Side-chain chemistry of a minibinder against BcsD

This site on the cellulose biosynthesis protein BcsD, from Enterobacterales, mixes nonpolar side chains on strands and helices with polar loops and scattered charges. A binder has to cover the greasy parts without stripping water from polar groups and leaving them unpaired. Here an 80-residue helical minibinder meets that problem, with each mutant built on the current lead, meaning the best design so far. All structures and changes in binding are computed, and none is measured.

Target sequence: MMFDQDSYLQRGYKTGWHDLINFLFYEFSSGETNEGCKTLRRIGQQLGELHTIENSSTLSQLEKNINTVLEVFNWGFVKMAPANSELLIMHCAWPHAPKSVNKKWRRASASILEGLYTQWLTSQGGNKSVPVLWNENATEDIFIFRYALFK

Starting binder: SLGAAEYLKFSLKELKEKFPKDYDDFVADLKEKGASDKTIKKLLDEDPDLAAFFLAGAMVPEQFTPQEVFDLVLNGTVSN

1. Once leucine 50 is changed to glutamine, the binder is predicted to bind about as before. Both side chains lie against target Ile144 from helix 5, so the methylenes of glutamine may be enough for this contact. Binder Asp47 gains hydrogen bonds to target Thr139, while binder Pro66 loses touch with target Ser56 and Leu62. The starting design remains the current lead.

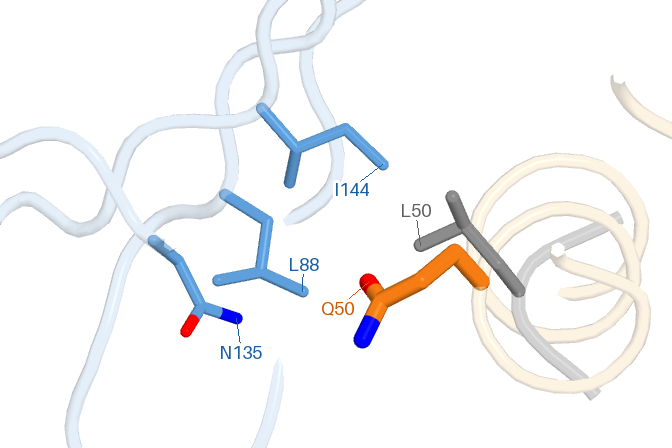
Leucine 50 to glutamine, with the old side chain in gray, the new one in orange, and target Leu88, Asn135 and Ile144 in blue. The close-ups each come from a single predicted structure, whose polar contacts are dashed; the text goes by what most predictions agree on, which may be fewer bonds.

2. After proline 61 to serine and serine 79 to leucine, the modelled binder holds the target more tightly than the current lead does. Pro61, in helix 5, has no stable contact, whereas Ser61 settles against target Leu59 and Ser60 and forms backbone-to-backbone hydrogen bonds with them. Proline lacks an amide hydrogen and restricts the chain, so its removal plausibly allows this pairing. Binder loop position 79 makes no lasting contact in either form, but the two mutations are not tested apart. Both are carried forward.

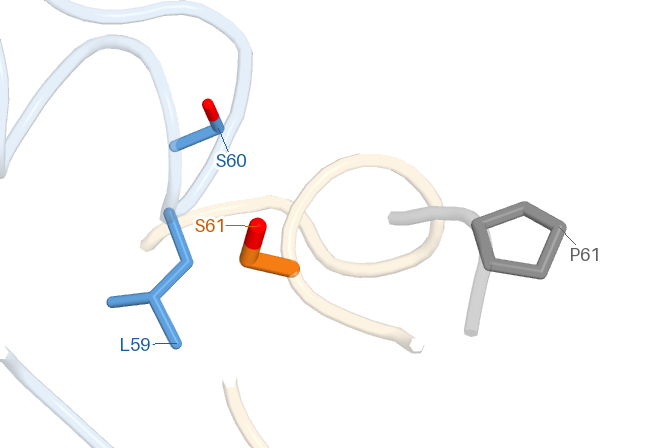
Proline 61 to serine beside target Leu59 and Ser60, with the old binder laid onto the new pose.

3. The binder bearing phenylalanine 70 to arginine is predicted to underperform the current lead. From helix 6, the ring rests against target Leu121, Gln124, Gly125, Gly126 and Tyr147, while arginine finds no steady partner. The pose shifts, and binder Phe64 loses its backbone hydrogen bond to target Leu59. A flat nonpolar ring probably suits this glycine-lined patch better than a flexible, charged chain that is costly to bury. Phe70 stays.

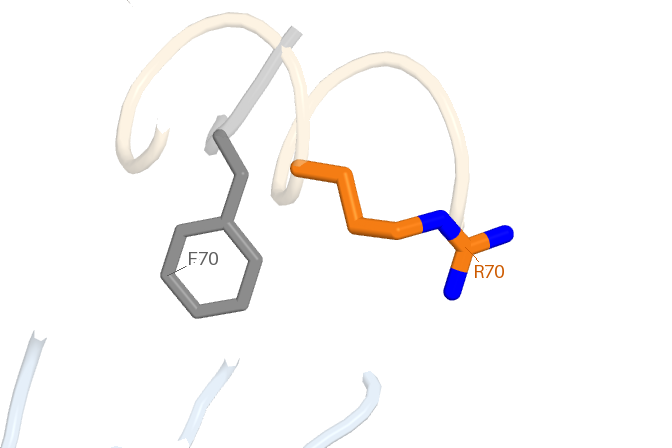
Phenylalanine 70 to arginine, with the old binder laid onto the new pose and no target residue near enough to draw.

4. With phenylalanine 53 changed to isoleucine, the binder is computed to bind more tightly. The helix 5 phenylalanine touches target Ala83 and Leu88, and isoleucine keeps only Leu88. Binder Thr39 also loses target Ile142, so the contacts alone do not explain the gain. A smaller aliphatic group may simply sit more comfortably against the strands. This mutant becomes the current lead.

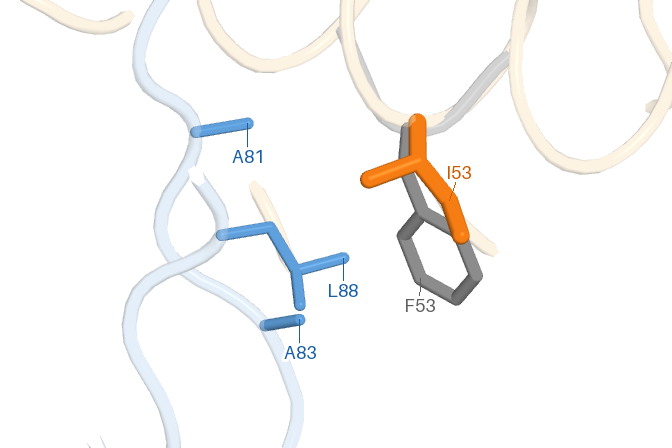
Phenylalanine 53 to isoleucine, with target Ala81, Ala83 and Leu88.

5. After threonine 65 to leucine, the predicted hold on the target is far looser than the current lead's. This loop threonine only grazes target Ser57, Thr58 and Leu59, yet the mutant cannot be placed on the target with confidence, so there are no new contacts to interpret. Perhaps leucine is too bulky here, or threonine helps shape the turn into helix 6. The mutation is dropped.

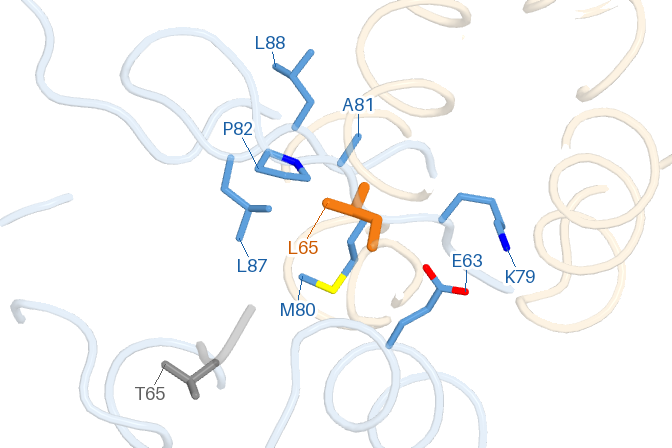
Threonine 65 to leucine, with the mutant laid onto the earlier design's pose near target Glu63, Lys79 to Pro82, Leu87 and Leu88.

6. The binder bearing phenylalanine 26 to tyrosine and serine 61 to asparagine is expected to perform like the current lead. Tyr26 leans on target Lys79, which the phenylalanine only brushes. Asn61 keeps the backbone pairing with target Leu59 and Ser60 and adds a hydrogen bond to the backbone of target Met80, while binder Phe54 loses target Ile144. The new bond may only repay the cost of shedding water. Neither mutation is kept.

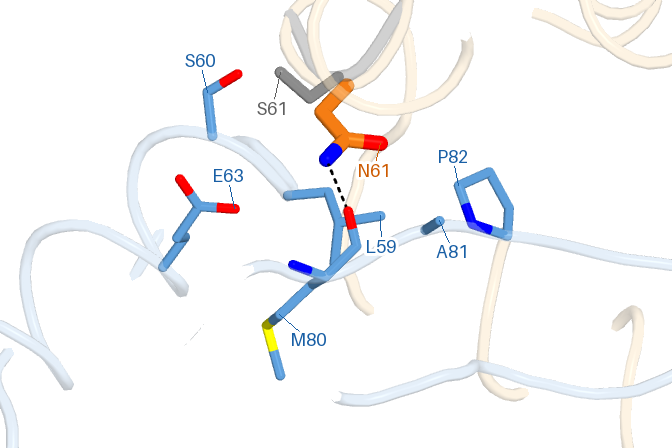
Serine 61 to asparagine, with target Leu59, Ser60, Glu63 and Met80 to Pro82.

7. Once aspartate 49 to glutamate and serine 61 to alanine are introduced, predicted binding stays about the same. Neither acid at binder position 49 engages the target steadily. Ala61 no longer nestles against target Leu59 but retains the backbone hydrogen bonds to it and to Ser60, which suggests that the main chain matters here more than the serine hydroxyl. The current lead stands.

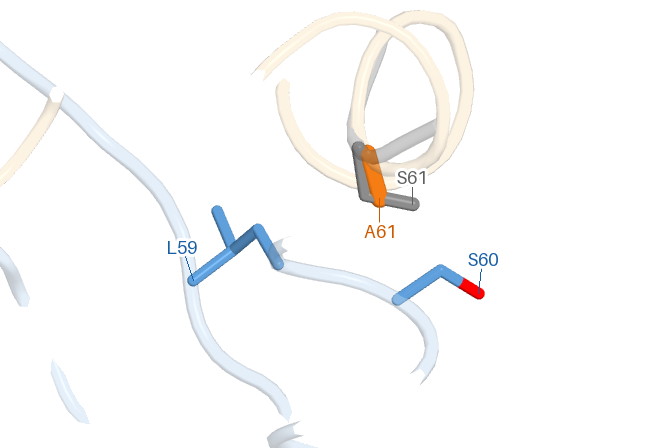
Serine 61 to alanine, with target Leu59 and Ser60.

8. After phenylalanine 54 to serine and phenylalanine 64 to tryptophan, the modelled binder grips more loosely than the current lead. Phe54 spreads from helix 5 across target Lys79 to Ala81, Leu88 to Met90, and Ile144, whereas serine scarcely reaches Ala81, Leu88 and Met90. In the binder's loop, Trp64 preserves the backbone bond to target Leu59 and the contact with target Pro82. Lost nonpolar cover at position 54 is the likelier cause, though the tryptophan could contribute. Both mutations are discarded.

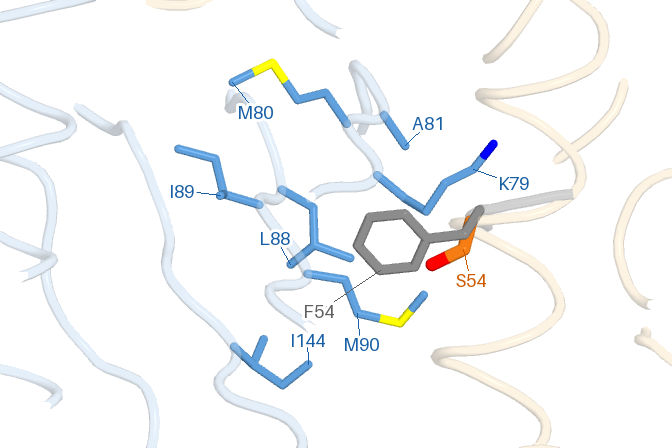
Phenylalanine 54 to serine, with target Lys79 to Ala81, Leu88 to Met90, and Ile144.

9. The mutant carrying leucine 43 to phenylalanine is predicted to roughly match the current lead. In helix 4, leucine meets target Met90, and the ring reaches target Ile142 as well. There seems to be room for a larger hydrophobic group but little reward for it, so Leu43 stays.

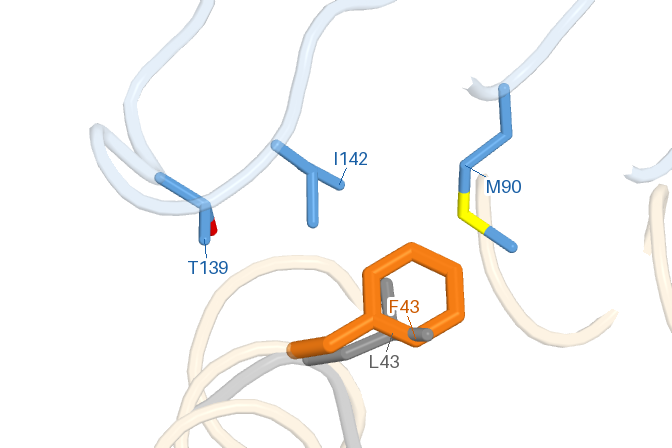
Leucine 43 to phenylalanine, with target Met90, Thr139 and Ile142.

10. With leucine 50 to methionine and leucine 72 to tyrosine in place, computed binding is much as before. Met50 touches target Ile144, as leucine and glutamine do. In helix 6, Leu72 contacts target Ser85, while Tyr72 extends to target Pro82 and Ala83 and hydrogen-bonds to the backbone of Asn84 and Ser85. The contacts do not show why this wider footprint brings no gain. Neither mutation goes forward.

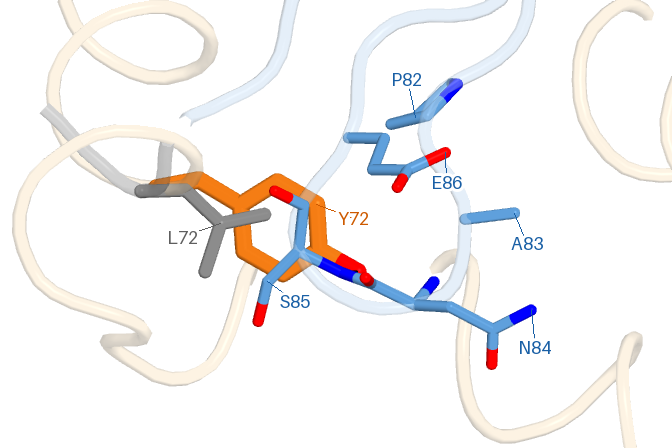
Leucine 72 to tyrosine, with target Pro82 through Glu86.

11. After aspartate 29 to arginine, the binder is predicted to hold on about as tightly as the current lead. The helix 3 aspartate forms a salt bridge with target Lys79, and arginine makes no persistent contact in its place. Salt bridges open to water often contribute little, which may be why even a charge reversal is tolerated. Asp29 is retained.

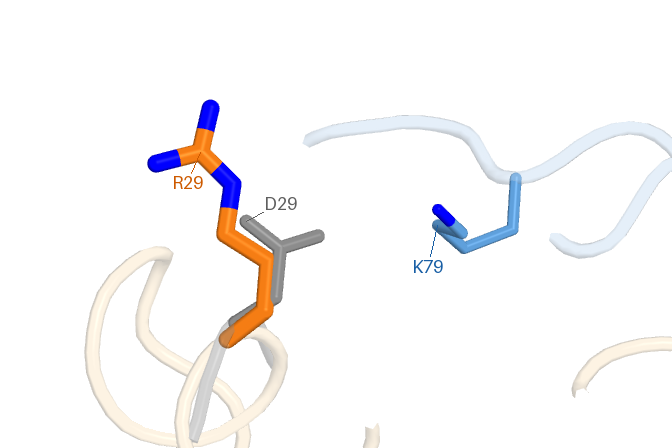
Aspartate 29 to arginine, with target Lys79.

12. The binder bearing glutamine 67 to leucine and valine 69 to asparagine falls short of the current lead in predicted binding. Both positions are in helix 6. Leu67 rests on target Gln124 and Gly125, where glutamine only skims Gly125, but Asn69 gives up valine's contact with target Leu87. Binder Phe70 and Val73 also lose target Gln124 and Tyr147, respectively. A polar amide facing a leucine is the natural suspect, although the two effects cannot be separated. The pair is dropped.

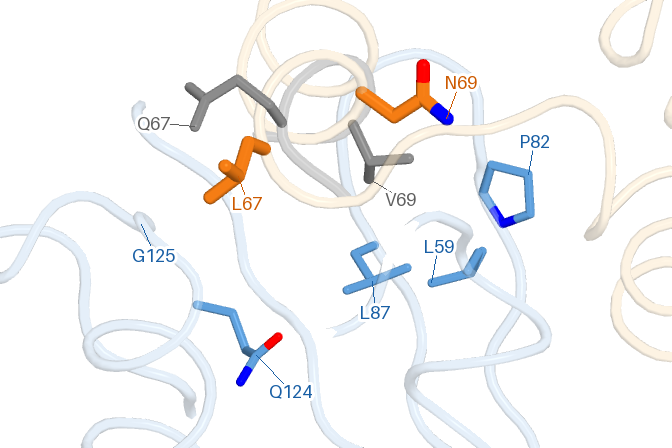
Glutamine 67 to leucine and valine 69 to asparagine, with target Leu59, Pro82, Leu87, Gln124 and Gly125.

13. Once alanine 35 to leucine and isoleucine 53 to leucine are made, the binder is expected to bind about as before. Loop residue Ala35 touches target Phe77, and leucine adds target Cys92 and Ile142, while binder Phe54 loses target Ile144. Leu53 meets target Leu88 just as isoleucine does, consistent with either aliphatic shape serving there. The current lead is unchanged.

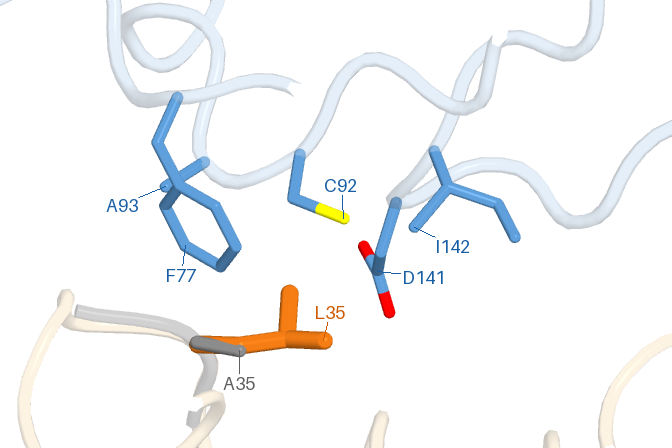
Alanine 35 to leucine, with target Phe77, Cys92, Ala93, Asp141 and Ile142.

14. After leucine 8 to proline, the computed hold is about as tight as the current lead's. Leucine has only a glancing contact with target Ala83, and proline has none that lasts. Proline usually disturbs a helix, but this part of helix 1 may be too peripheral for that to affect the interface. Leu8 stays.

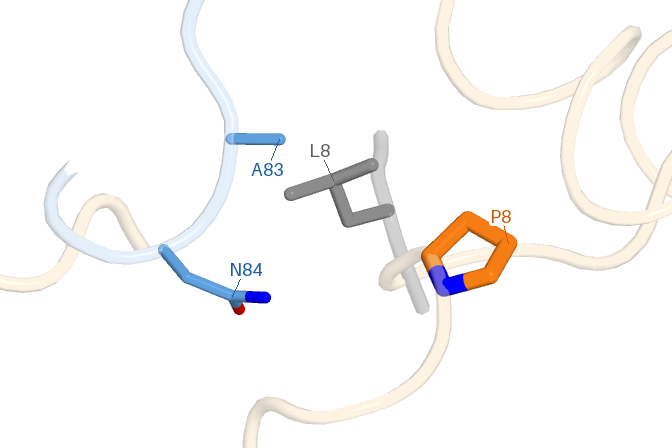
Leucine 8 to proline, with target Ala83 and Asn84.

15. The mutant with leucine 2 to tyrosine performs like the current lead in the prediction. Neither side chain engages the target steadily from the binder's N-terminal loop, which probably accounts for the indifference. Binder Phe54 again loses target Ile144 without evident cost. The mutation is not kept.

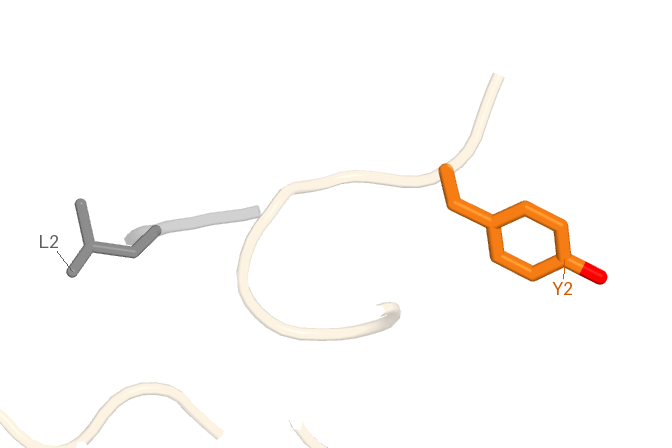
Leucine 2 to tyrosine, with the old binder laid onto the new pose and no target residue near enough to draw.

16. With glutamate 62 changed to tyrosine, the modelled binder binds much as before. The helix 5 glutamate lies against target Ser60 and hydrogen-bonds to it, whereas tyrosine only brushes target Thr58 and Ser60. That hydrogen bond appears dispensable, perhaps because water can replace it. The current lead stands.

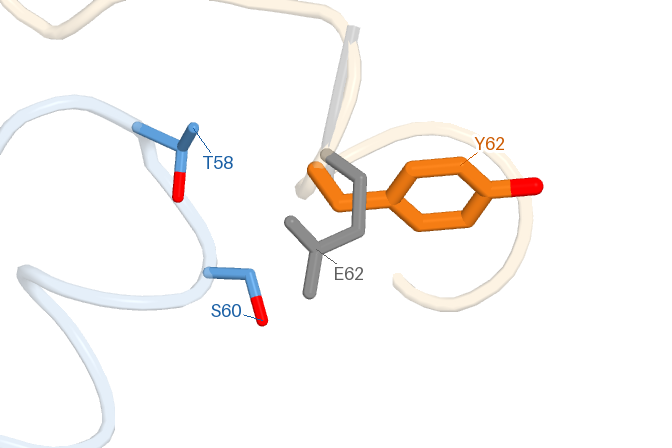
Glutamate 62 to tyrosine, with target Thr58 and Ser60.

The best design overall is mutant 4, which carries phenylalanine 53 to isoleucine, proline 61 to serine and serine 79 to leucine. It is predicted to bind far better than the start, and its interface is modelled with confidence.

Final binder: SLGAAEYLKFSLKELKEKFPKDYDDFVADLKEKGASDKTIKKLLDEDPDLAAIFLAGAMVSEQFTPQEVFDLVLNGTVLN

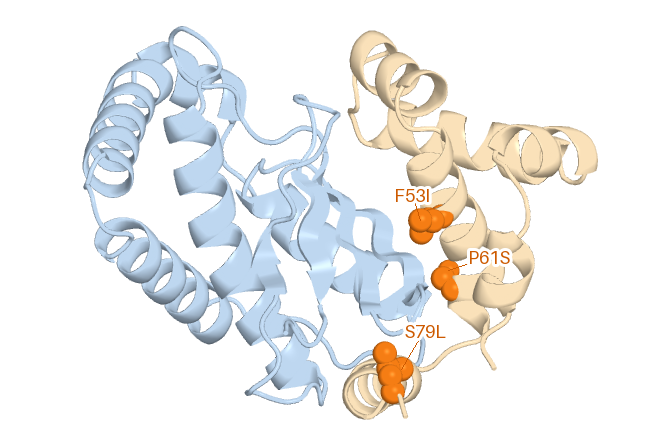
The whole final complex, with the target in pale blue, the binder in pale orange and the side chains that differ from the start as orange spheres.

For this target, the predictions favor nonpolar anchors joined by a stretch of backbone pairing. Binder Phe70 covers the target patch around Leu121, Gly125 and Tyr147, and binder Phe54 covers the target strands around Leu88 and Met90, with binder Val69 against target Leu87. The case for Phe54 and Val69 rests on double mutants and is less direct. At binder position 53, a medium aliphatic side chain is favored over phenylalanine. Binder positions 61 and 64 pair with the target backbone around Leu59, and serine, asparagine or alanine at 61 all support that pairing.

The predictions argue against leucine in place of binder Thr65 and arginine at 70, and probably against proline at 61 and small polar residues at 54 or 69. Binder positions 2, 8, 29, 43, 50 and 62 tolerate the replacements tried, and mutants with extra contacts from 26, 35 or 72 show no net predicted gain. Keeping the anchors seated and the backbone paired appears to matter more than widening the footprint.